The target was a DUF4911 domain-containing protein from Saganbacteria.

Target sequence: MKNSIDYYIKVPAKDIHFWCPFFEAFEGMLVLRTPNPPEGEIGILHISVSPDFKEQFEGEVKKHGLEFTNI

Starting minibinder: MERVLREKLEDFEKLEAILESLDDDAPEDEIERVIDKIEDTAMNLHRAYNNYLEENGGKISEEDETLYKRVQKLQKKLLRRGFRKLMRKKRR

A model of the two together, with the target as the first chain:
Amino acid sequence: MKNSIDYYIKVPAKDIHFWCPFFEAFEGMLVLRTPNPPEGEIGILHISVSPDFKEQFEGEVKKHGLEFTNI
Amino acid sequence: MERVLREKLEDFEKLEAILESLDDDAPEDEIERVIDKIEDTAMNLHRAYNNYLEENGGKISEEDETLYKRVQKLQKKLLRRGFRKLMRKKRR
């Protein structure tokens, strides 16, 4: 994906089974990259987003109260 | 857990019919409302699944887990289709 924007999203490890399929629904507008296994109670999702989907993606993250982070 | 999973499957199937009923001229707000219902149903499924695991020591039967994955597959399909409809609207 040319000129993609990288995001890192912190989610509880117990919720990864939900959030991974959730974001995978947007394939073609973003790429969920394979994360390292979670360390302890927190998982990090690495997502590369097309600029065209940036606003919608950020809206979804905020709508669901998810937290952006830097690794 | 089977009853809850089949109930959510039926909920998503009804939402699939609603989403497919939206033509190319459907208002953006109408598409967004259907997406919101899909996401609400998804969050309810997520909470029910997690509550069940907590009450049962993290254990779920193979049959229920298979059904859960089937429901999640439909959830994914509906989210994908809904957002693709929305993005086509916004690009025009």

Every structure and binding effect described here was predicted by computation, not measured.

## Mutant 1

In E39P + H46F + Y49N, all on the binder's second helix, E39 had formed a salt bridge with target K63, H46 had hydrogen-bonded to target D15, and Y49 had rested against target H17. Predicted affinity fell sharply, and the starting design remained the incumbent. All three interactions disappeared, and proline may also have strained the helix.

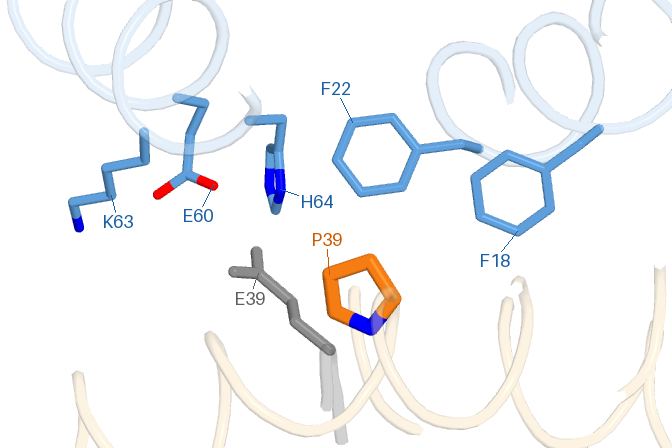
E39P near target F22, K63 and H64, with the old side chain gray, the new one orange and target residues blue. Dashes in these pictures mark polar contacts in a single prediction; the text follows the consensus of the predictions, so the two can differ.

## Mutant 2

E39R + R80K reversed the charge facing target K63 and replaced a third-helix arginine hydrogen-bonded to the backbone of target A25. The mutant was a poorer predicted binder. R39 paired with target E60 but sat near the positive K63, which lost its bridge to binder D36. K80 only grazed the target, so either mutation could have been responsible.

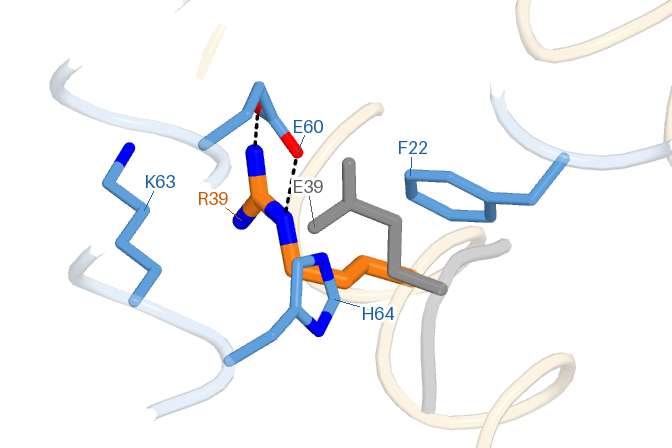
E39R with target E60, K63 and H64.

## Mutant 3

R80Q + F83L + K90H altered the arginine at target A25, a ring lying against target F26, F53 and E60, and a lysine skimming target Q56. The combination was expected to hurt. Q80 lacked the backbone hydrogen bond and L83 reached only F26, suggesting a looser fit.

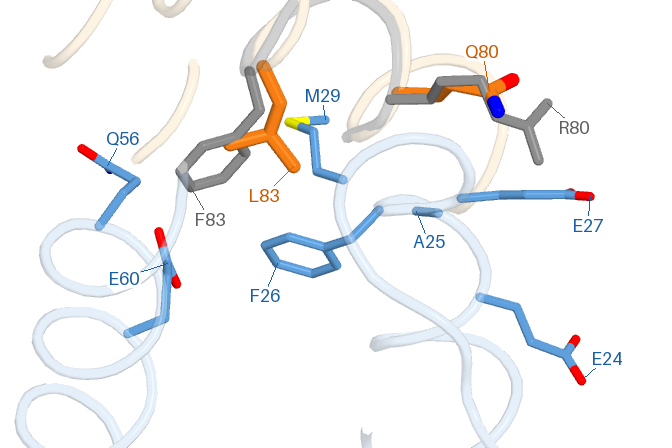
F83L and R80Q with target A25, F26 and E60.

## Mutant 4

E39Q + K76I removed the charges paired with target K63 and E24, respectively. The mutant was predicted to bind worse. Q39 hydrogen-bonded to target E60 and K63, and I76 met target P21 and A25, but these neutral contacts apparently did not repay the lost salt bridges.

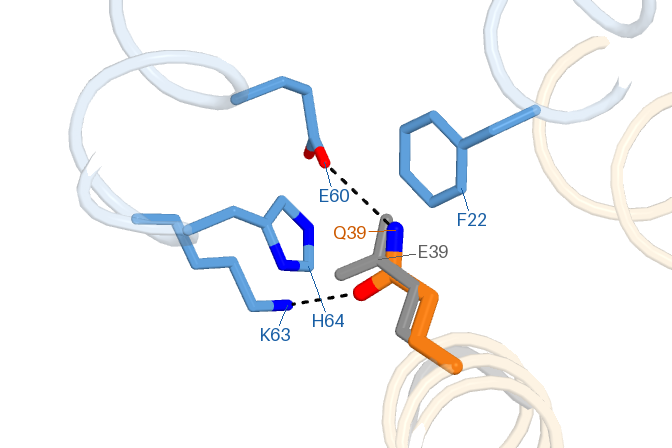
E39Q with target F22, E60 and K63.

## Mutant 5

Y68W + Q75D + F83Y changed a hydrogen-bond partner of target H17, a glutamine brushing target F18, and the ring against target F26. Predicted affinity fell. Y83 gained a hydrogen bond to target E60, but W68 and D75 had no lasting contact. Hydrogen bonds from binder N50, Q72 and R84 also vanished, perhaps outweighing the gain.

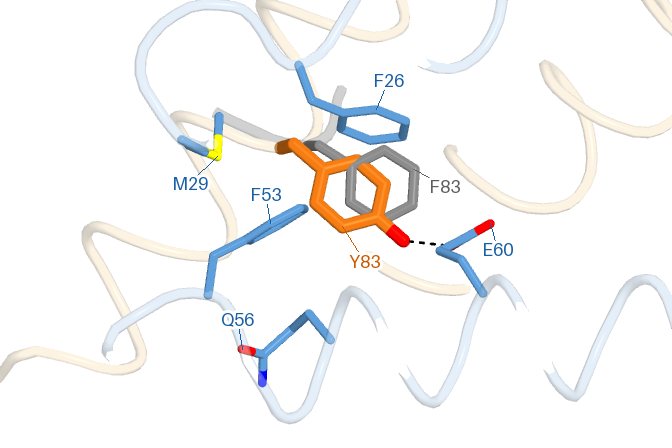
F83Y with target F26, F53 and E60.

## Mutant 6

D36S + Y68L + R80E replaced partners of target K63, H17 and A25, respectively. The result was a poorer predicted binder. S36 reduced a salt bridge to a hydrogen bond, L68 lost contact, and E80 scarcely reached A25. An acid may be ill suited to the neighborhood of target E24 and E27.

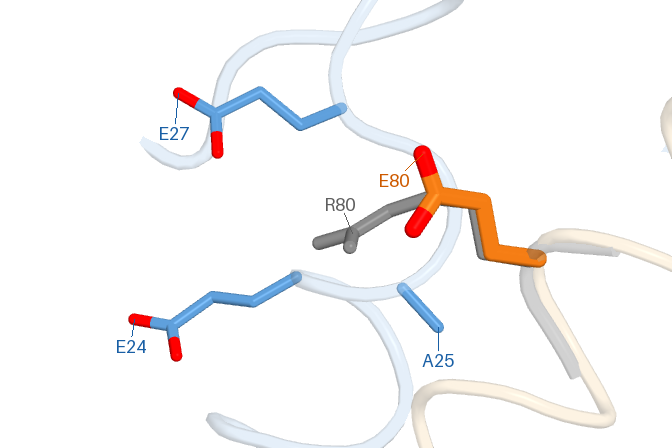
R80E with target E24, A25 and E27.

## Mutant 7

In L79F + F83N + R84Y, L79 had lain against target F22 and A25, F83 against target F26, F53 and E60, and R84 had hydrogen-bonded to the backbone of target E27. Predicted affinity was essentially unchanged, and the incumbent stayed. F79 kept the leucine's partners, while Y84 lost contact. N83 still touched F26 and hydrogen-bonded to A25's backbone, possibly offsetting its smaller size.

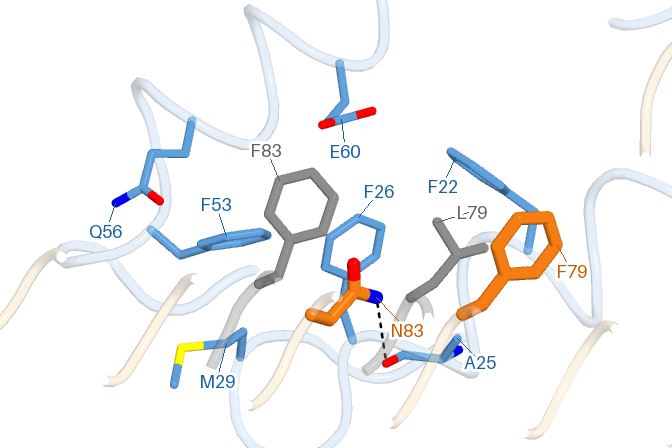
F83N and L79F with target F22, A25 and F26.

## Mutant 8

E39K + Y68L + R80A replaced the side chains bonded to target K63, H17 and A25. The mutant was predicted to bind much worse. K39 paired with target E60 but brought positive charge near K63, while L68 and A80 could not make their predecessors' hydrogen bonds. The penalties probably accumulated.

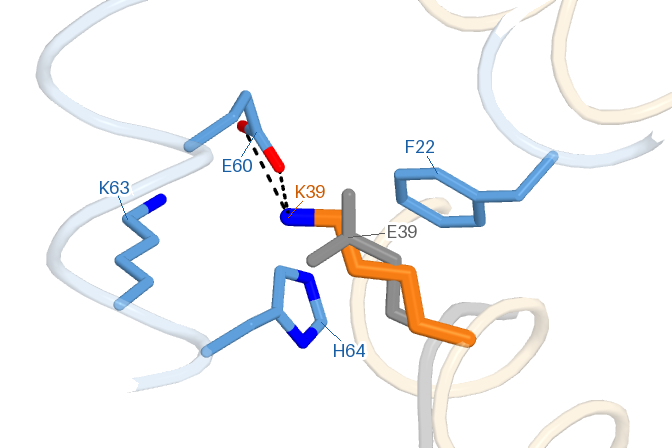
E39K with target F22, E60 and K63.

## Mutant 9

Y68H + L86M exchanged the tyrosine bonded to target H17 and a leucine grazing target Q56. Predicted affinity held about level, so neither mutation was kept. H68 hardly touched H17, and binder Q72 lost its hydrogen bond there, suggesting that these contacts were dispensable.

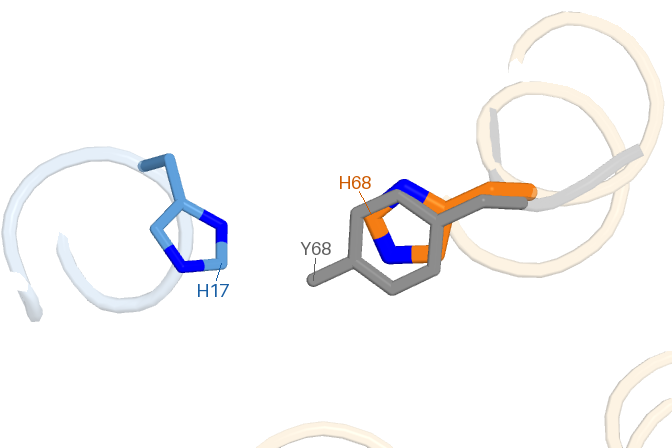
Y68H with target H17.

## Mutant 10

A42L + Y49V + F83M changed an alanine against target F18, the tyrosine against target H17, and the ring against target F26, F53 and E60. Predicted affinity rose, and this mutant became the incumbent. L42 contacted both F18 and target F22, while flexible M83 added target M29 and Q56 to the ring's partners. Binder V49, Y68 and Q72 lost their H17 contacts. Broader nonpolar packing probably outweighed that loss, though no mutation was tested alone.

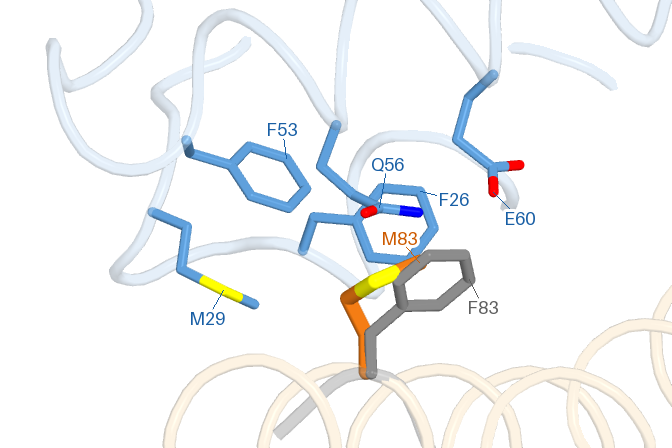
F83M with target F26, M29, F53, Q56 and E60.

## Mutant 11

E39K + K76Y + K90E replaced the salt-bridge partners of target K63 and E24, plus the lysine near target Q56. Together they were expected to hurt greatly. Y76 settled against target F18, P21 and F22, and E90 remained peripheral. K39 traded K63 for target E60, and binder R80 lost its hydrogen bond. Charge reversal at 39 was again a plausible cause.

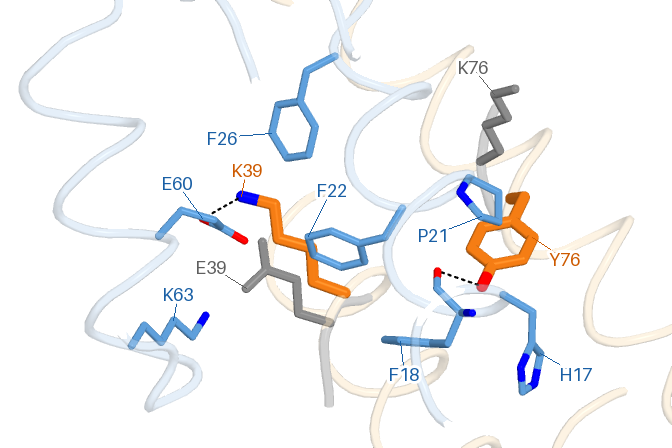
E39K and K76Y with target F18, P21, F22, E60 and K63.

## Mutant 12

In M43V + K76Y, M43 had touched target F18, W19 and H64, and K76 had contacted target E24 and A25. This was a better predicted binder and became the incumbent. V43 retained only F18, while Y76 lay against target P21 and F22 and hydrogen-bonded to F18's backbone. That packing may explain the gain, and K76Y's presence here suggested that mutant 11 had suffered from its other mutations.

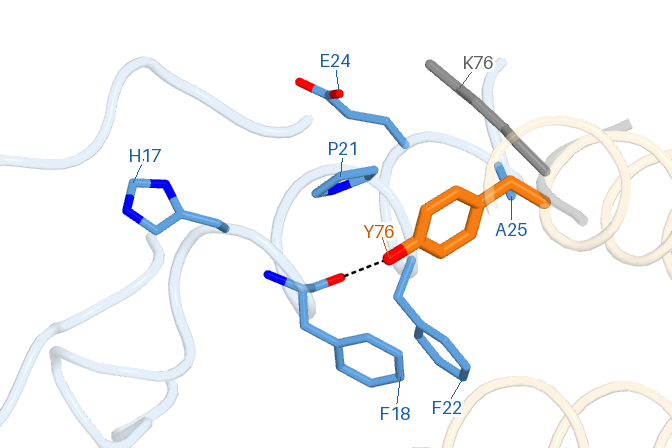
K76Y with target F18, P21, F22 and E24.

## Mutant 13

L42D + L79W replaced two leucines that between them covered target F18, F22, A25 and F26. Predicted affinity fell steeply. No reliable bound arrangement emerged, so new contacts could not be assigned. Burying a charge against aromatic rings, or crowding them with tryptophan, could each have been costly.

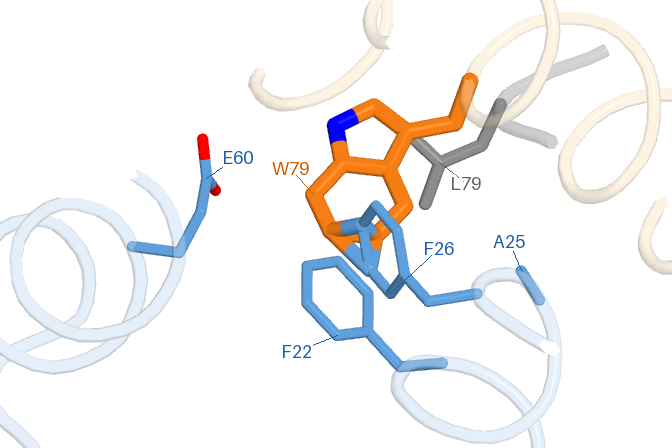
L79W with target F22, A25 and F26.

## Mutant 14

H46Y + Q75G changed the histidine contacting target D15 and F18 and a glutamine with no lasting target contact. The mutant was predicted to bind worse. Y46 kept both partners and added target H17 and a hydrogen bond to target K14's backbone, but binder R80 and M83 lost contacts. Glycine may have loosened the third helix, which carries both.

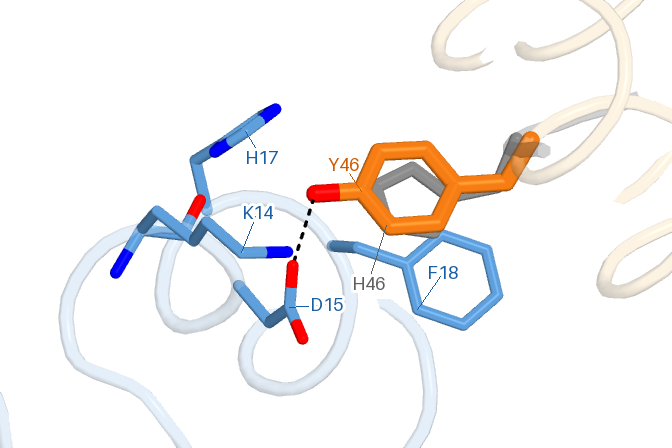
H46Y with target K14, D15, H17 and F18.

## Mutant 15

Y76L + R84H replaced the side chains hydrogen-bonded to the backbones of target F18 and E27. Predicted affinity barely moved, and the incumbent stood. L76 touched only target P21, H84 met target M29, and binder R80 exchanged its salt bridge with E27 for the backbone bond. Tyrosine's hydrogen bond therefore seemed inessential.

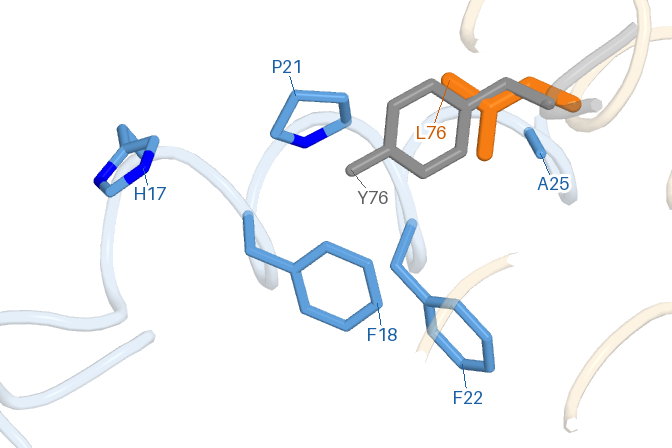
Y76L with target F18, P21 and F22.

## Mutant 16

H46Y + D64A + Y76L changed the histidine at target D15, a binder aspartate without steady target contact, and the tyrosine against target P21 and F22. Predicted binding was about the same, and the incumbent was retained. Y46 made the same contacts as in mutant 14, and L76 kept only P21. H46Y thus appeared tolerable, pointing toward Q75G as the earlier liability.

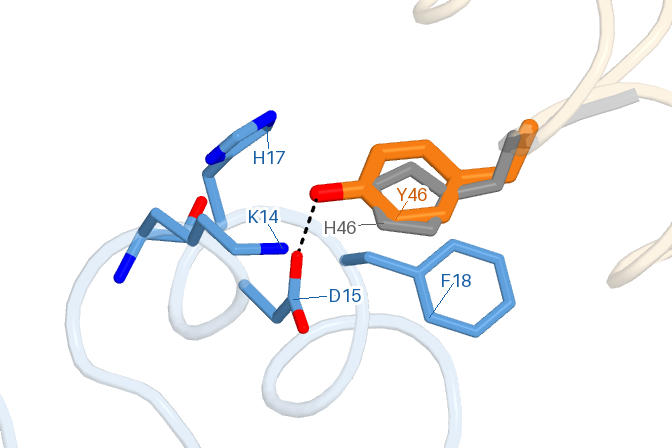
H46Y with target K14, D15, H17 and F18.

## What the predictions favored

The best design was mutant 12, carrying A42L + M43V + Y49V + K76Y + F83M. It had a confidently modelled interface and was a far better predicted binder than the start.

Final sequence: MERVLREKLEDFEKLEAILESLDDDAPEDEIERVIDKIEDTLVNLHRAVNNYLEENGGKISEEDETLYKRVQKLQYKLLRRGMRKLMRKKRR

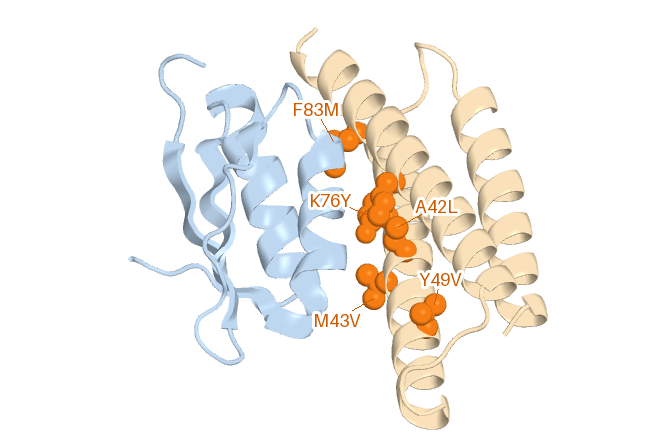
The final complex, with the target pale blue, the binder pale orange and side chains differing from the start as orange spheres.

The predictions favored nonpolar coverage of target F18, P21, F22, F26, M29 and F53. The binder supplied it through leucines at 42 and 79, valine at 43, tyrosine or leucine at 76, and methionines at 83 and 87.

Around that patch, they favored acids at binder 36 and 39 facing target K63, a hydrogen-bonding ring at 46 for target D15, and arginine at 80 beside target A25 and E27. Every mutant that replaced E39 or R80 was a poorer predicted binder, although each carried other mutations too. Contacts with target H17 appeared expendable.

The changes to avoid, all inferred from combined mutations, were positive charge at binder 39, an acid at 42 or tryptophan at 79 against the aromatic patch, and proline or glycine within the binding helices.